# Mutations in a two-helix minibinder against an AraC family transcriptional regulator

The target is an AraC family transcriptional regulator from Hymenobacter sp.

Target sequence: MPTASAPPADHTPPAEPEQLRQWQEVALPHLSDIQFGPAELARLLALSERTLYRRLGELAGLTPAAWLRELRLDYARRLLEDGRFSTVSEVAHACGFATAKHFGTLYTERFGRKPSDYRT

Starting binder sequence: DRSEEDRELILIAMNGVFLFIEKFIKDLKENGKVTERFRELLKSMKIQYKILARLVKKDPNVSPEIKRAFIFLGKVIKVLKKIVKEDEQ

All structures and all effects on binding reported here are computed, taken from a structure prediction model's assessment of the interface, and none has been measured.

## The centre of the two helices

The first mutant changes G16, in the middle of the binder's helix 1, to methionine. For the G16M variant, the predicted binding affinity improves. In the starting design G16 makes only marginal contact with target P29, since glycine has no side chain to offer. M16 lies against target P29, S32 and Y75, and binder Q48 on helix 2 gains a side-chain hydrogen bond to the backbone of target A94. The likely reason is that a long, greasy side chain fills space that glycine leaves empty. G16M is carried forward as the best design so far.

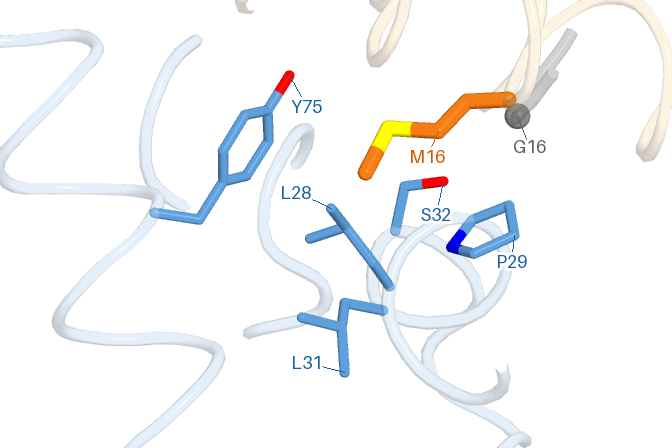
Close-up of G16M with target residues L28, P29, L31, S32 and Y75 in blue, the old residue in gray and the new side chain in orange. Each close-up shows one of several predicted models, with close polar atoms joined by dashes; a bond that most other predictions lack is treated as absent in the text.

The next mutation, I51M, sits on helix 2 of the binder. Carrying I51M, the complex with the target is predicted to be far less stable than the best design so far. Both I51 and M51 touch target L79, so the direct contact survives. The losses are nearby: binder L9 no longer reaches target D82, M16 loses S32, and I47 loses A94, while a new hydrogen bond from binder R37 to target Q35 does not make up for them. Both side chains are hydrophobic, so the difference may lie in shape, with the longer, more flexible methionine fitting less well here. I51 is kept.

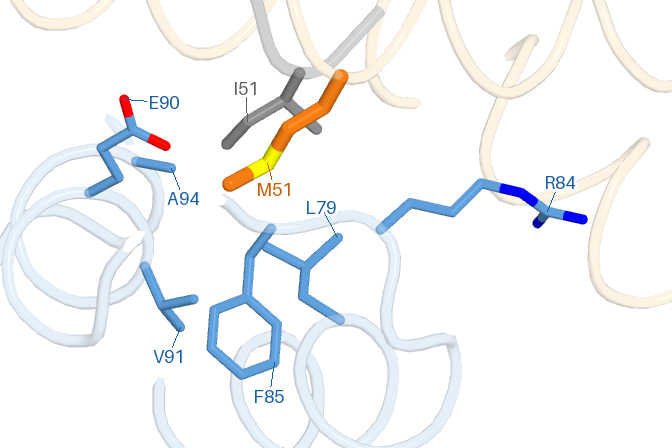
Close-up of I51M with target residues L79, R84, F85, E90, V91 and A94.

## The polar positions of helix 1

D6 lies near the start of helix 1, close to target D82, and is changed to threonine. When D6T is introduced, the complex with the target is predicted to be tighter. D6 places one negative charge near another, whereas T6 forms a hydrogen bond with D82. Removing the repulsion while keeping a polar partner is a plausible explanation. D6T joins G16M in the best design so far.

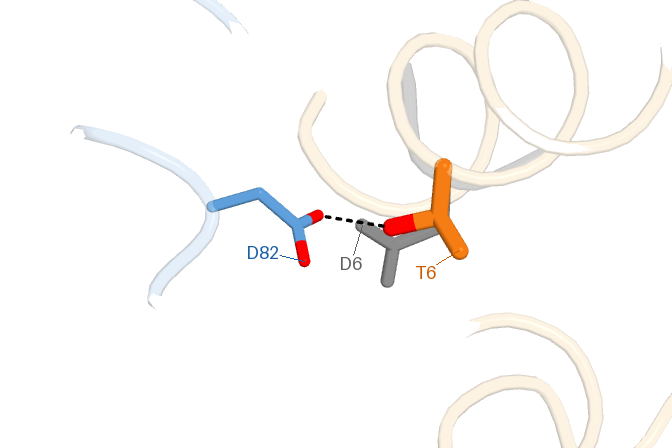
Close-up of D6T with target residue D82.

K23, further along helix 1, is replaced by tyrosine. For the K23Y variant, the predicted binding affinity declines. K23 forms a hydrogen bond with target H30 and a salt bridge with target D33. Y23 still rests against H30 but has no charge to pair with D33. Binder L41 picks up a contact with D33, and M16 loses one with S32. The lost charge pair is the likeliest cause, and K23 stays.

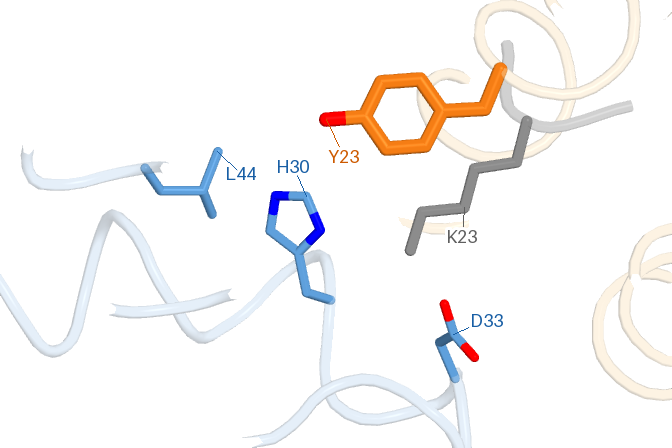
Close-up of K23Y with target residues H30, D33 and L44.

## L19 and R54, one on each helix

The next mutant carries two mutations, L19V on helix 1 and R54K on helix 2. Carrying L19V and R54K, the complex with the target is predicted to be about as stable as the best design so far. V19 keeps the contacts of L19 with target P29 and H30. R54 touches target R84, F85 and S86 and forms a salt bridge with E90, but K54 retains only the contact with R84. The lost contacts seem to matter little, although a pair of mutations could hide opposing effects. Neither is carried forward.

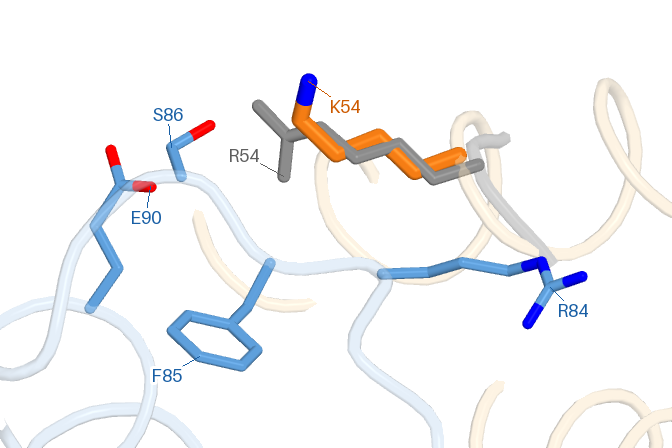
Close-up of R54K with target residues R84, F85, S86 and E90.

L19 is then changed alone, to glutamine. When L19Q is introduced, the complex with the target is predicted to be essentially no different. Q19 touches the same two target residues, P29 and H30, as L19 does. This suggests that the position tolerates either a greasy or a polar side chain, in line with the result for the pair containing L19V. The best design so far keeps L19.

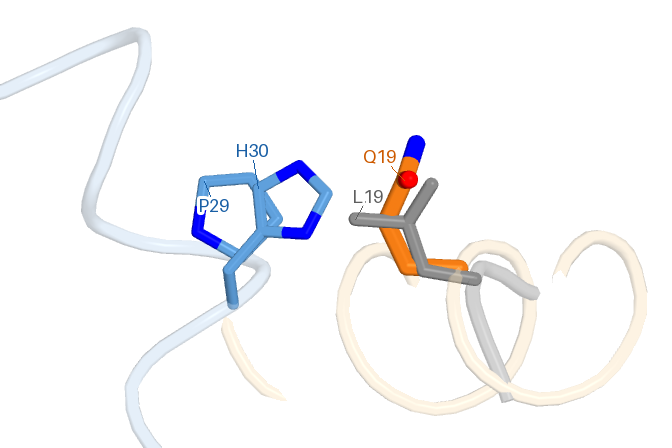
Close-up of L19Q with target residues P29 and H30.

## The face of helix 1 against Y75

I12 sits on helix 1 between L9 and M16, and here it becomes glycine. For the I12G variant, the predicted binding affinity declines sharply. I12 rests against target L28 and Y75, while G12 has no lasting contact with the target, and M16 also loses its touch on S32. The simplest inference is that removing a hydrophobic side chain leaves a gap beside two hydrophobic partners. I12 is retained.

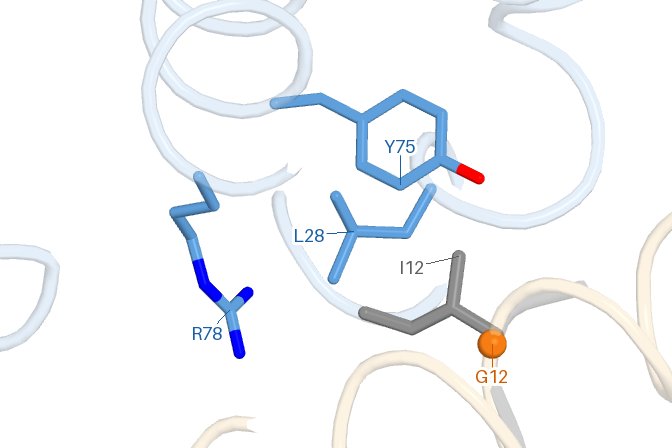
Close-up of I12G with target residues L28, Y75 and R78.

L9, nearer the start of the same helix, is changed to tyrosine. Carrying L9Y, the complex with the target is predicted to be far less stable than the best design so far. L9 nestles among target Y75, R78, L79 and D82. With Y9 the model does not settle on a reliable placement, so there are no trustworthy new contacts to compare. A bulkier ring with a polar hydroxyl may simply not fit where leucine does, but this remains a guess. L9 stays.

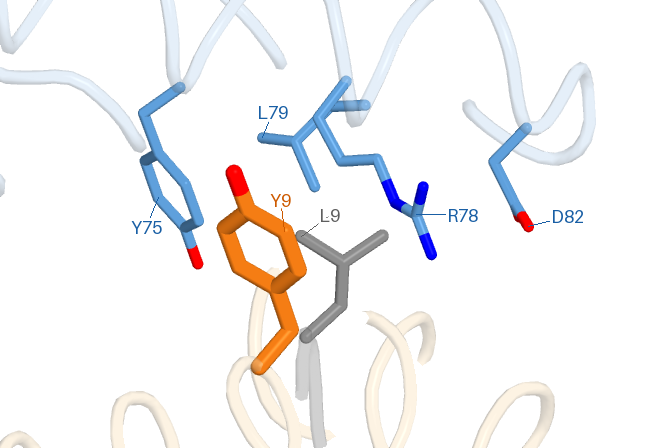
Close-up of L9Y with target residues Y75, R78, L79 and D82.

## Around E90, A94 and the S32 loop

Another double mutant combines E5K, near the start of helix 1, with Q48M on helix 2. When E5K and Q48M are introduced, the complex with the target is predicted to be much weaker. E5 forms a salt bridge with target R78, and K5, now of the same charge as R78, has no steady contact. Q48 touches target S32 and hydrogen-bonds to the backbone of A94, while M48 only touches A94. Binder M16, I47 and I51 each lose a contact, with S32, A94 and L79 respectively, and S44 gains a hydrogen bond to H93. Lost polar pairing fits the result, but this mutant cannot divide the blame. Both mutations are dropped.

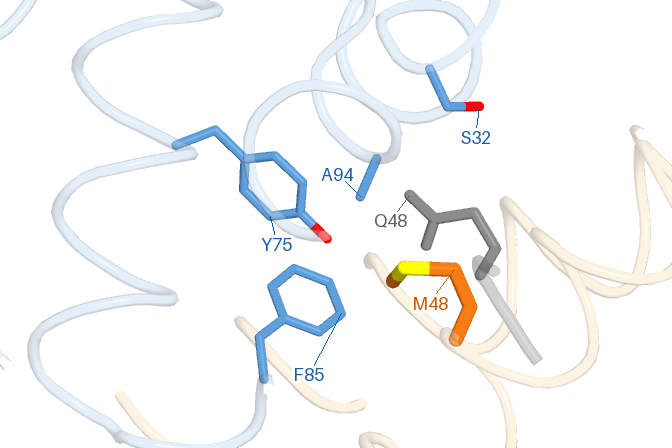
Close-up of Q48M with target residues S32, Y75, F85 and A94.

K50, on helix 2, is exchanged for arginine. For the K50R variant, the predicted binding affinity holds roughly steady. K50 hardly meets target E90, whereas R50 forms a salt bridge with it. Binder R54 already pairs with E90, which may be why a second positive partner adds little. K50 remains.

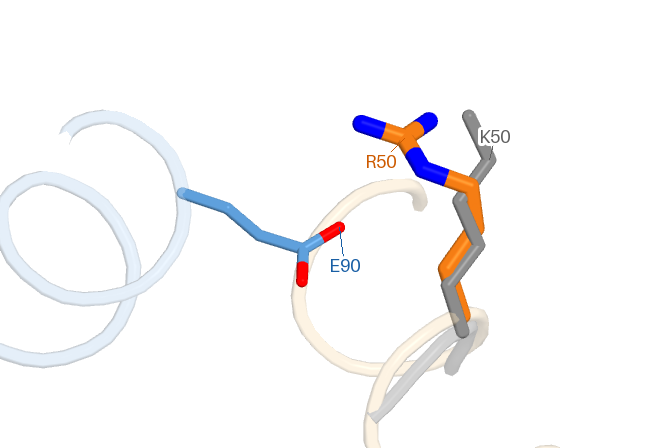
Close-up of K50R with target residue E90.

Q48 is changed again, this time alone and to valine. Carrying Q48V, the complex with the target is predicted to be less stable than the best design so far. V48 touches target A94 but loses both the hydrogen bond to its backbone and the contact with S32. Elsewhere, binder F20 loses D33, K23 loses its hydrogen bond to H30, and I47 loses A94, while R37 gains a hydrogen bond to Q35. Valine cannot replace the polar side chain's hydrogen bond, a likely part of the decline. Q48 is kept.

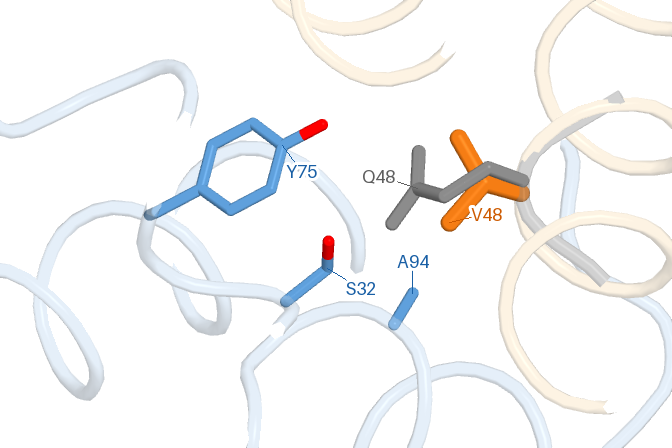
Close-up of Q48V with target residues S32, Y75 and A94.

On helix 1, M16 is now changed to glutamine. When M16Q is introduced, the complex with the target is predicted to be weaker. Q16 keeps the contacts with target P29, S32 and Y75 and even adds a hydrogen bond to the backbone of L28, though I47 loses A94. The extra hydrogen bond evidently does not compensate, perhaps because a polar side chain suits the greasy surroundings of P29 and Y75 less well. M16 stays.

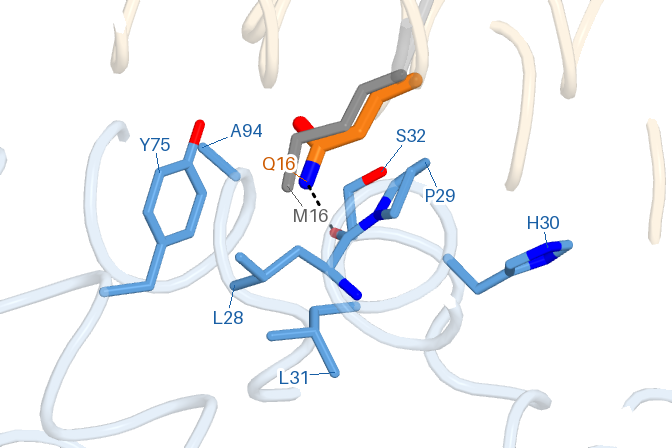
Close-up of M16Q with target residues L28, P29, H30, L31, S32, Y75 and A94.

The next mutant pairs S44Y with I47A, both on helix 2. For the S44Y and I47A variant, the predicted binding affinity improves. S44 has no steady contact with the target, while Y44 lies against I34, H93, G96 and A98. A47 is smaller than I47 but still touches E90 and A94, and now H93 too. Binder L41 gains D33 and Q35, and M16 exchanges S32 for L28. The new aromatic surface is a likely contributor, but the two mutations are not separated. Both enter the best design so far.

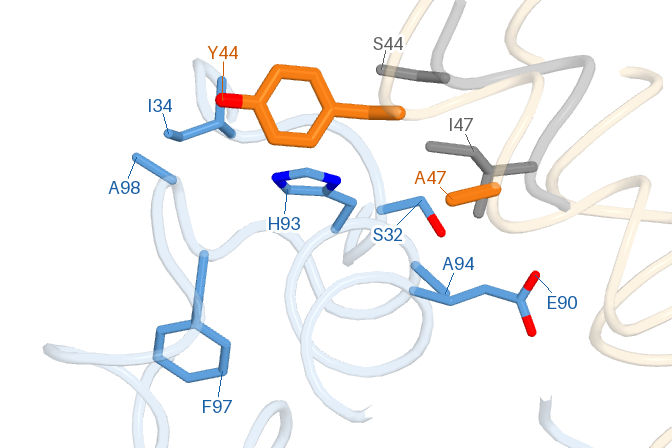
Close-up of S44Y and I47A with target residues S32, I34, E90, H93, A94, F97 and A98.

## The start of helix 1

E5 is revisited on its own, as tryptophan. Carrying E5W, the complex with the target is predicted to be less stable than the best design so far. The salt bridge between E5 and target R78 disappears, and W5 only grazes that residue. A large neutral ring does not replace a negative charge facing a positive one, which probably explains the drop. E5 is retained.

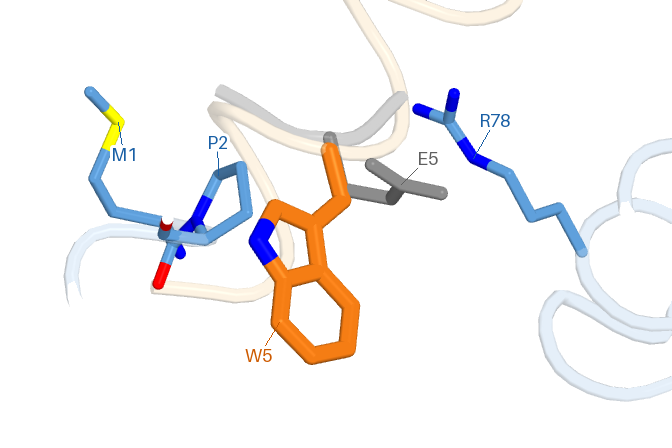
Close-up of E5W with target residues M1, P2 and R78.

R2, close to the binder's first residue, becomes lysine. When R2K is introduced, the complex with the target is predicted to be much the same. R2 sits near target R84, which has the same charge, and K2 has no steady contact at all. The position probably contributes little with either residue. R2 stays.

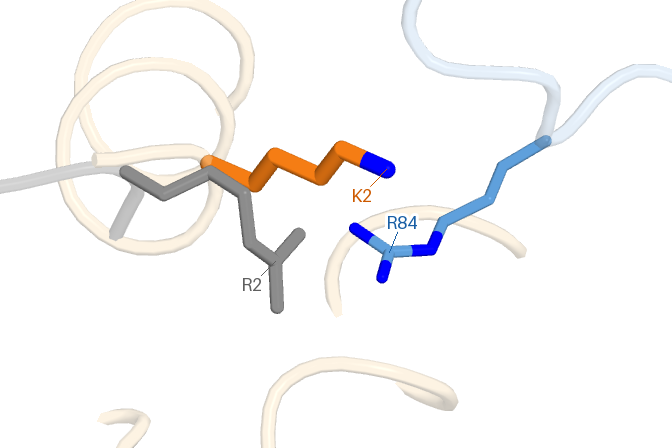
Close-up of R2K with target residue R84.

## F38, beside the contact surface

F38, near the start of helix 2, is changed to methionine. For the F38M variant, the predicted binding affinity declines sharply. Neither F38 nor M38 has a steady contact with the target, so direct contact cannot explain the result. What changes is nearby: binder L41 loses D33 and Q35, and M16 loses L28. The aromatic ring may help to hold the binder's own helices in place, though the contacts do not prove it. F38 is kept.

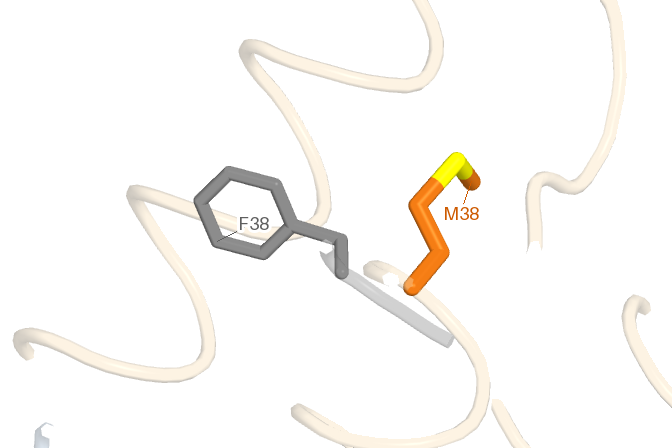
Close-up of F38M, with no target residue close enough to be drawn.

## The final design

The overall best design is the one carrying G16M, D6T, S44Y and I47A. It is predicted to bind far better than the starting design, and its modelled interface is confident.

Final binder sequence: DRSEETRELILIAMNMVFLFIEKFIKDLKENGKVTERFRELLKYMKAQYKILARLVKKDPNVSPEIKRAFIFLGKVIKVLKKIVKEDEQ

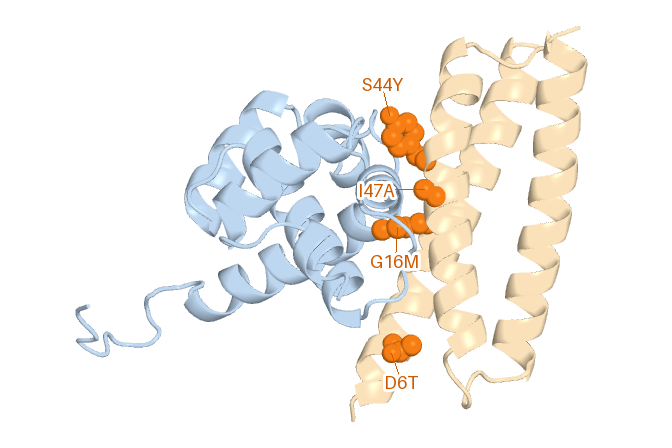
The whole final complex, with the target in pale blue, the binder in pale orange and the side chains that differ from the start as orange spheres.

## What this target wants from a binder

The predictions favor a hydrophobic strip on helix 1, with L9, I12 and M16 set against target L28, P29, Y75 and L79. Leucine at 9 is preferred to tyrosine, isoleucine at 12 to glycine, and methionine at 16 to glycine or glutamine. On helix 2, I51 continues this surface against L79, and even methionine is disfavored there.

Around this strip, the predictions favor matched polar partners: E5 for target R78, K23 for D33 and H30, and Q48 for the backbone of A94. At position 6, threonine is preferred to aspartate, which would face the like charge of D82. Near I34, H93, G96 and A98, an aromatic residue at 44 looks favorable together with a small alanine at 47, though their separate shares are unknown. F38 is best left alone, even though it does not touch the target.

Positions 2, 19 and 50 tolerate the changes tried, and R54K also appears harmless, though it was tested only alongside L19V. An added salt bridge to E90 brings no predicted gain. What the predictions advise against is emptying the hydrophobic strip, placing like charges face to face, or giving up an established polar partner for greasy or aromatic bulk.